# Notebook: a nanobody against a DUF1249 domain-containing protein

The target is a DUF1249 domain-containing protein from Gammaproteobacteria; the sequence shown may be one domain of it. Every structure and binding effect described here is a computer prediction, and nothing has been measured at the bench.

Target sequence: MSHTIQRRHIHDLRRLHEVNYQLVMQLIPDMLNMGDAAVSRVREGDDLHLQIIERSPYTTALSLTHHFQAGSIRLPVPDLWLRVYHDVCVAEAIAQLDGNSPAHARAYDWHEGLDTDIKRKLNIFTEKWLRHCLQQGHSFHS

The binder is a nanobody of 113 residues, numbered sequentially along the chain rather than by an antibody scheme.

Starting design: DVQLVESGGGLVQPGGSLRLSCAASESLLIFYYMAWYRQGPGEQRELVAVIMRGNSTVYADSVKGRFTISRDNAKNMVYLLMSNLRPEDTAVYYCNRLLFDPWGQGTQVTVSS

Co-folded model of the target and the binder:
């Protein structure tokens, strides 16, 4: 029972990671050859801010944040941290921060006790949010 | 898909109070910011309150000090306590996840003497 549920969640999560890779590479097609910071602006929408946090030979860690504004409400939402594994073509969301704390992003380890269901839900949110950004017309080109 | 069902609306006099409820069909994800929106007759949707994953809250200026958003993750519920209601608060109120369009039927709040 527990083993079967855990294996199904891991399979679903891999598919989400593969979809999220496709979406993030559509959003940031020059990820490997661009600078460490960029802003995407659209005519009728909030700016999207990209920060490259780490570059490794096969892995990129980055953050994406809307400077959301609706009427009088203003907040950086979501402050989403992703790790992109270029060798296996997956992207995983590793953190969502409320207050721009980069130290906590490194402490998030998907292997150390994090509930598989919580991981799945974060990456479902990430898929929906990446699709939203693309539908708004966001893109990061050099 | 998550379904969100709003309730608790009604007719109330100016200065009165109501508490709106929002029931989620599955556990609220700790990564979603939950929000209340409203839409008055012939008007566009307006965001009125947000509760973030750390339970911090943000309000539109028009409702600040009068409305309180809260949530109960164990019960999959989000609430909006509305106090000192005014006629301009008359609207259909929607519960939704931030950055997504409102959906569901909403709950009507009418403030009239």
């Amino acid at each position: 029972m527990s083993h079967t549920i855990q294996r199904r969640h891991i399979h679903d999560l891999r598919r989400l990671h593969e979809v999220n890779y496709q979406l993030v590479m559509q959003l940031i097609p020059d990820m490997l050859n661009m600078g460490d910071a960029a802003v995407s602006r659209v005519r009728e929408g909030d700016d999207l801010h990209l920060q490259i946090i780490e570059r490794s030979p096969y892995t990129t860690a980055l953050s994406l944040t809307h400077h959301f504004q609706a009427g009088s409400i203003r907040l950086p939402v979501p402050d989403l941290w992703l790790r992109v594994y270029h060798d296996v073509c997956v992207a995983e969301a590793i953190a969502q921060l409320d207050g721009n704390s980069p130290a906590h992003a490194r402490a998030y380890d998907w292997h150390e006790g994090l509930d598989t269901d919580i991981k799945r839900k974060l990456n479902i949110f990430t898929e929906k949010w990446l699709r939203h950004c693309l539908q708004q017309g966001h893109s990061f080109h050099s | 898909d998550v379904q969100l069902v709003e309730s608790g609306g009604g007719l109330v006099q100016p200065g009165g109070s109501l508490r709106l409820s929002c029931a989620a069909s599955e556990s609220l994800l700790i990564f979603y910011y939950m929000a209340w929106y409203r839409q008055g007759p012939g008007e566009q949707r307006e965001l009125v309150a947000v509760i973030m994953r750390g339970n911090s809250t943000v309000y539109a200026d028009s409702v600040k000090g009068r409305f309180t958003i809260s949530r109960d993750n164990a019960k999959n519920m989000v609430y909006l306590l509305m106090s000192n209601l005014r006629p301009e608060d008359t609207a259909v109120y929607y519960c939704n996840r931030l950055l997504f369009d409102p959906w569901g039927q909403g709950t009507q709040v009418t403030v009239s003497s």

The starting design sits across a groove of mixed character. Binder Phe31 and Tyr32 (CDR1) and Phe100 (CDR3) rest on target helices, around Ile118, Leu122, Phe125 and Lys128. Leu47 (framework), Val58 (CDR2), and Leu98 and Leu99 (CDR3) cover target strands, around Phe68, Ala70, Ile73, Leu75 and Val77. Between these patches, binder Tyr33 and Arg53 reach target Asp98, and Arg53 also meets Gln96. Binder Arg97 lies near target Lys128, a like charge. The starting design is the first current lead, and each step is compared with the lead of the moment.

## Step 1: Y33L

The replacement puts leucine at CDR1 position 33. In the current lead, Tyr33 lies against target Leu75 and Val77 and hydrogen-bonds to Asp98.

Computed binding stays about level, so the current lead is kept. Leu33 touches only Val77 and the bond to Asp98 is gone. Leucine is still nonpolar, which may be enough against this greasy strand to offset the lost polar contact.

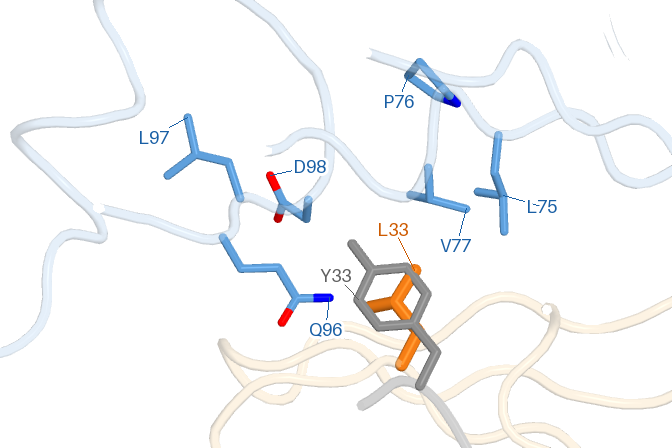
Y33L, with the old side chain in gray, the new one in orange and target residues including Leu75, Val77 and Asp98 in blue. Each close-up shows one of several predicted models, with close polar atoms joined by dashes; some don't hold up in repeat predictions, and the text doesn't count them.

## Step 2: R53T

Here CDR2 position 53 changes from arginine to threonine. Arg53 forms a salt bridge with target Asp98, lies along Gln96 and hydrogen-bonds to the backbone of Gln96.

The variant ranks higher and becomes the current lead. Thr53 lets go of Gln96 but hydrogen-bonds to Asp98 through both its backbone and its side chain. Losing a salt bridge would not normally look helpful; perhaps a small polar side chain is simply easier to accommodate here than a long charged one.

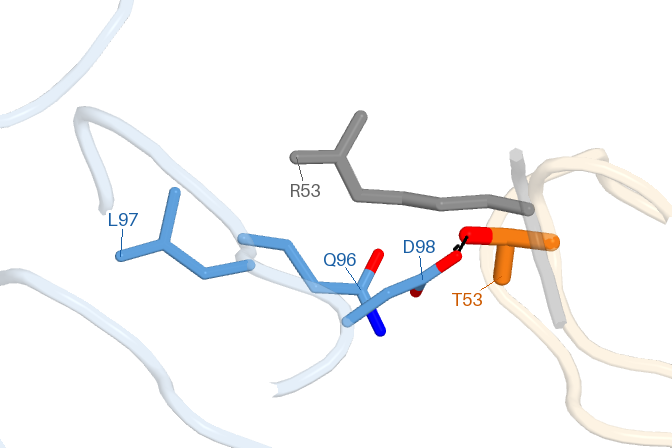
R53T beside target Gln96, Leu97 and Asp98.

## Step 3: L28D

This step swaps a greasy residue for an acidic one in CDR1. Leu28 has no lasting contact with the target.

The model separates the two designs hardly at all, and the current lead stays. Asp28 now lies against target Lys121. Opposite charges should suit each other, but the gain, if any, is too small to show.

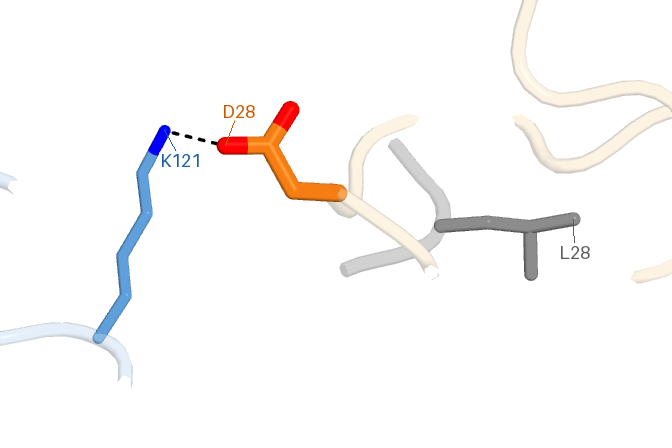
L28D beside target Lys121.

## Step 4: F31M/T53R

Two replacements come together. Phe31 touches target Gln96, Trp110, Lys121, Leu122 and Phe125, and its backbone hydrogen-bonds to Gln96. Thr53 holds Asp98, and T53R brings back the starting arginine.

The pair is less likely to bind, by the model, and is not carried forward. The binder shifts on the target. Met31 is left without a lasting contact, while Arg53 returns to Gln96 and misses Asp98. Losing the aromatic ring from a largely nonpolar pocket may contribute, but the two replacements cannot be separated here.

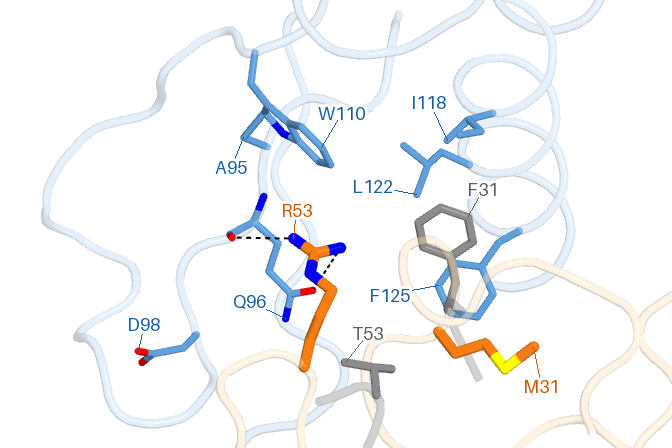
F31M/T53R, with target residues including Gln96, Asp98, Trp110, Leu122 and Phe125.

## Step 5: I30V/Y33S/R97Q/L98P

Four replacements span CDR1 and CDR3. Ile30 makes no lasting contact. Tyr33 touches target Val77 and Pro78 and hydrogen-bonds to Gln96, Asp98 and the backbone of Leu97. Arg97 sits near the like-charged Lys128, and Leu98 covers Phe68.

Together they leave predicted binding roughly unchanged, and the current lead remains. Ser33 keeps only Val77, Pro98 still meets Phe68, and Gln97 touches nothing firmly. Elsewhere, binder Glu26 gains a salt bridge with Lys128. Gains and losses may cancel, though the group does not show which replacement does what.

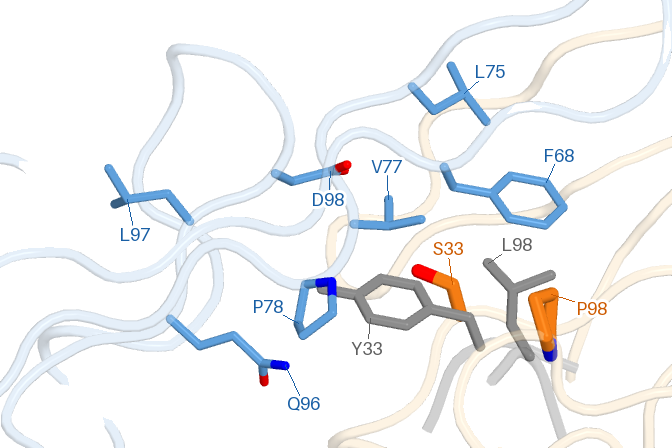
Y33S and L98P from this set, near target Phe68, Val77, Pro78, Gln96 and Asp98.

## Step 6: L29N/Y32K

Both replacements are in CDR1. Leu29 lies against the target's Lys121, and Tyr32 against its Phe125.

In silico, the double variant neither outperforms nor underperforms the current lead, which stays in place. The binder shifts: Lys32 forms a salt bridge with target Asp79 and a hydrogen bond with Gln96, while Asn29 touches nothing lasting. Phe31 gives up its contacts with Lys121 and Leu122 and its backbone bond to Gln96. New charge pairing may make up for the lost nonpolar contact.

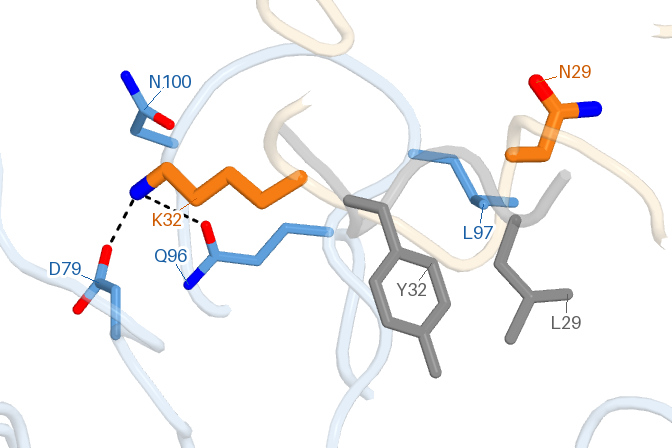
Y32K/L29N, the old binder laid onto the new pose, with target Asp79, Gln96, Leu97 and Asn100.

## Step 7: Y32R/Y33F

Two neighbouring tyrosines change at once. Tyr32 rests on target Phe125; Tyr33 touches Val77 and Pro78 and hydrogen-bonds to Gln96, Asp98 and the backbone of Leu97.

The change is predicted to impair binding, and the current lead holds. The model does not settle on a trustworthy placement for this variant, so there are no new contacts to read and no structural explanation to offer. Phenylalanine does lack the hydroxyl that makes tyrosine polar, but its share of the loss is unknown.

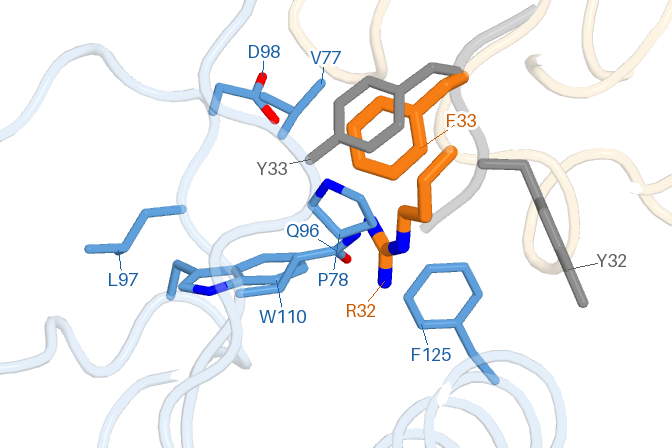
Y33F/Y32R, laid onto the earlier design's pose, near target Val77, Gln96, Asp98 and Phe125.

## Step 8: F100V

A single CDR3 replacement trades an aromatic side chain for a small branched one. Phe100 lies on target Phe125 and Lys128.

This variant ranks lower and is set aside. Val100 only grazes Phe125 and loses Lys128. Valine is nonpolar too, so the likelier shortfall is size and aromatic surface.

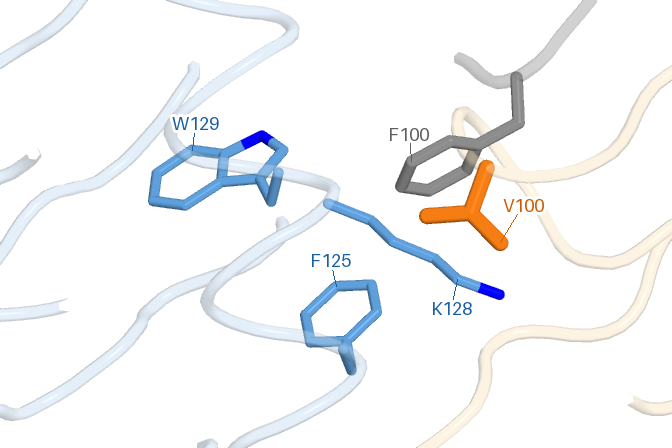
F100V beside target Phe125, Lys128 and Trp129.

## Step 9: L28D/M52K/G54N/N55G

One CDR1 and three CDR2 replacements are made together. Leu28 and Asn55 have no lasting contact. Met52 touches target Leu75 and Asp98, and Gly54 hydrogen-bonds to Asp98 through its backbone.

Computed binding goes up, and this set becomes the current lead. Asp28 forms a salt bridge with Lys121. Lys52 stays against Asp98, and Asn54 adds a side-chain hydrogen bond to the same residue; Gly55 touches nothing. Better matching of charge and polarity around Asp98 and Lys121 is a plausible reason. L28D alone made no clear difference in step 3, but the other three are not tested singly.

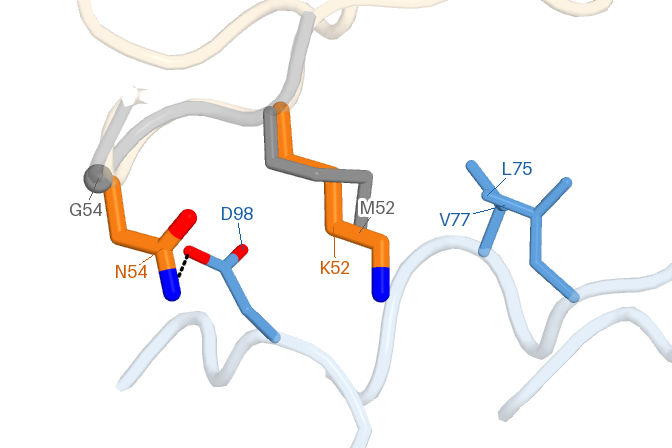
M52K and G54N near target Leu75, Val77 and Asp98.

## Step 10: T57A/D101E

Neither Thr57 (CDR2) nor Asp101 (CDR3) has a lasting contact with the target. One replacement trims a side chain; the other lengthens an acid while keeping its charge.

The pair outperforms the current lead in silico and takes its place. Ala57 and Glu101 still do not touch the target, though binder Tyr32 now meets Lys128 and Tyr33 meets Pro78. The contacts do not explain how distant changes would bring this about, nor which of the two matters.

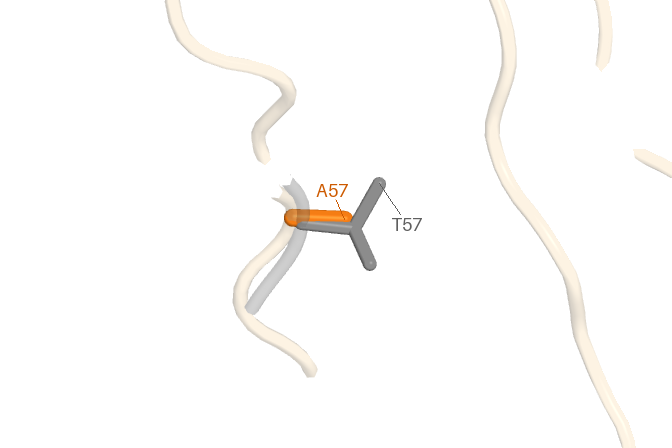
T57A, with no target residue close enough to be drawn.

## Step 11: L29I/K52M/T53R/A57T

Three of these replacements restore starting residues; L29I is new. Leu29 and Ala57 have no lasting contact, Lys52 lies against target Asp98, and Thr53 hydrogen-bonds to it.

The set is less likely to bind, by the model, and the current lead stays. Met52 turns to Leu75. Arg53 regains a salt bridge with Asp98 and contacts with Gln96, yet Asn54 loses its backbone bond to Asp98. Losing the positive charge at position 52 may hurt beside an acid, but four changes are mixed here.

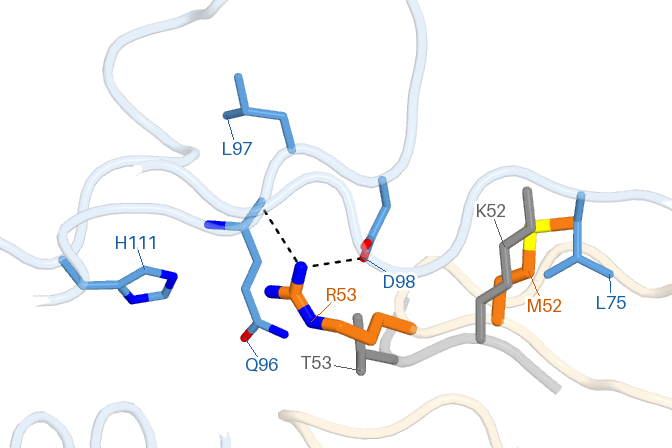
T53R and K52M near target Leu75, Gln96, Asp98 and His111.

## Step 12: L99T

CDR3 position 99 changes from leucine to threonine. Leu99 covers target Phe68, Val77 and His132, and its backbone hydrogen-bonds to His132.

Predicted binding drops, and the replacement is not kept. Thr99 retains Phe68 and the backbone bond but loses its side-chain contact with Val77 and His132. A smaller, more polar side chain probably suits this nonpolar patch less well.

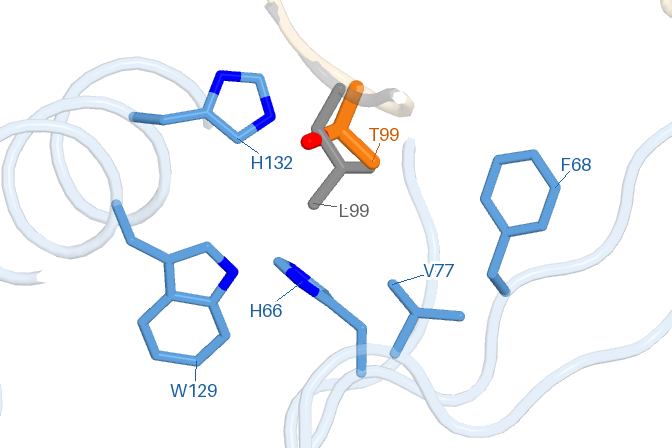
L99T near target Phe68, Val77, Trp129 and His132.

## Step 13: K52M/T53R

This step makes just two of the step 11 replacements. Lys52 lies against target Asp98, and Thr53 hydrogen-bonds to it.

The double variant underperforms in silico, leaving the current lead unchanged. Met52 just brushes Leu75, while Arg53 recovers its salt bridge with Asp98 and its hold on Gln96. Asp28 also loses Lys121. So a salt bridge from position 53 does not rescue the pair; swapping charged lysine for nonpolar methionine beside an acid may be part of the cost.

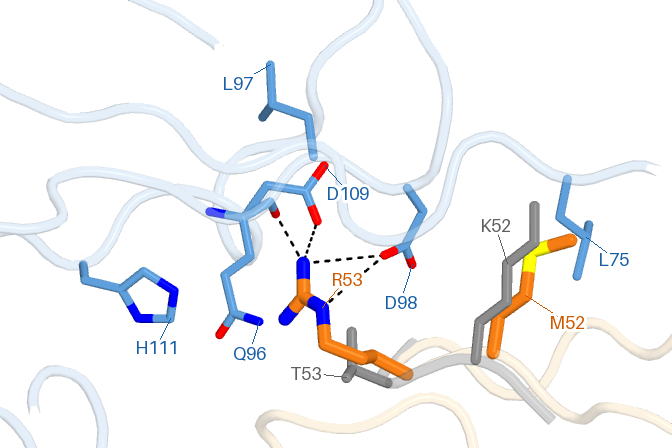
T53R and K52M near target Leu75, Gln96, Asp98 and Asp109.

## Step 14: L29I

This replacement, also seen in step 11, is now alone. Leu29 has no lasting contact with the target.

The ranking barely moves, and the current lead is retained. Ile29 still touches nothing lasting. Nearby, Ser27 gains a hydrogen bond to Lys121 as Asp28 loses its salt bridge there. Leucine and isoleucine are alike in size and polarity, which fits the small effect.

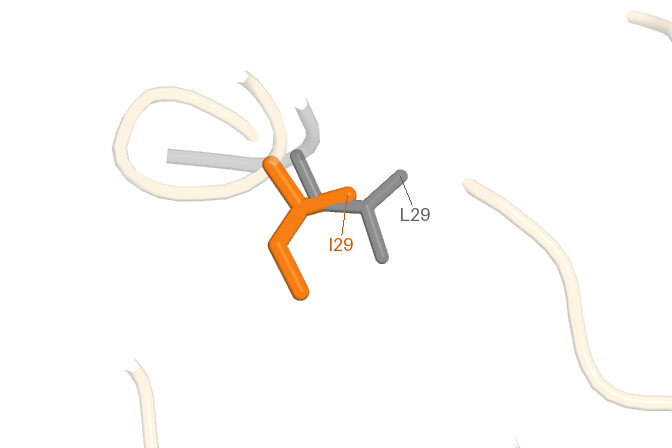
L29I, with no target residue close enough to be drawn.

## Step 15: Y59E/F100W

Tyr59, in CDR2, only grazes target Ile73. Phe100 covers Phe125, Lys128 and Trp129.

By the model, the pair is as likely to bind as the current lead, which therefore stands. Glu59 still only grazes Ile73. Trp100 keeps Lys128 and Trp129 and exchanges Phe125 for His132. Tryptophan is also large and aromatic, so it may serve much as phenylalanine does.

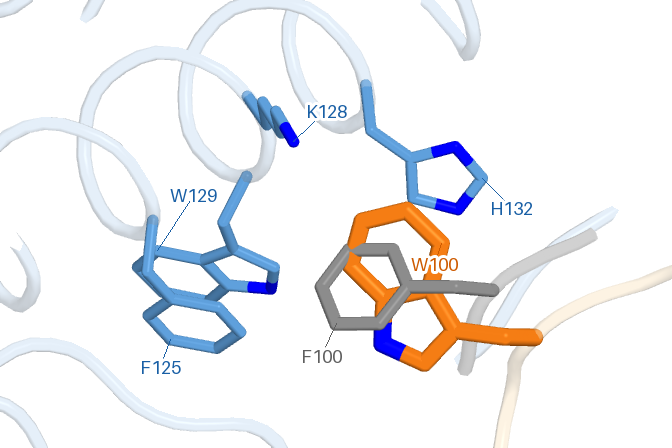
F100W near target Phe125, Lys128, Trp129 and His132.

## The final design

The best design is the lead from step 10. It carries L28D, M52K, R53T, G54N, N55G, T57A and D101E, and is predicted to bind far better than the start, with moderate confidence in its interface.

Final design: DVQLVESGGGLVQPGGSLRLSCAASESDLIFYYMAWYRQGPGEQRELVAVIKTNGSAVYADSVKGRFTISRDNAKNMVYLLMSNLRPEDTAVYYCNRLLFEPWGQGTQVTVSS

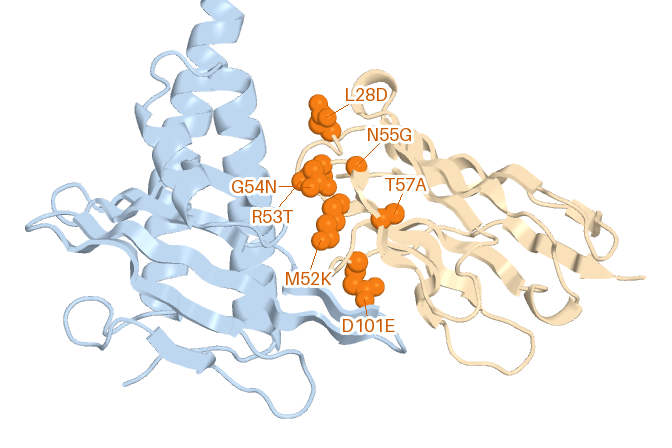
The whole final complex, with the target in pale blue, the binder in pale orange and the side chains that differ from the start as orange spheres.

## What this target wants from a binder

The predictions favor nonpolar side chains over the strand patch. Leucine at 99 is the best supported, since threonine there ranks lower. Leu47 and Val58 cover the same area but were never varied. Position 100 favors a large aromatic: valine ranks lower, while tryptophan, tested alongside Y59E, holds level. Phe31 looks valuable by its many contacts, but its only test also changed position 53.

Around target Asp98, the predictions favor threonine at 53 over arginine, even though arginine can form a salt bridge. Lysine at 52 and asparagine at 54 look suitable, though their effects were never isolated. Aspartate at 28 can pair with Lys121, but alone it gives no clear gain.

Position 33 appears tolerant: leucine alone holds level, as does serine within a group. Position 32 is less clear, with lysine level and arginine lower, each in company. What the predictions advise against is shrinking the side chains at 99 and 100, or adding charge at 53 simply because an acid is near.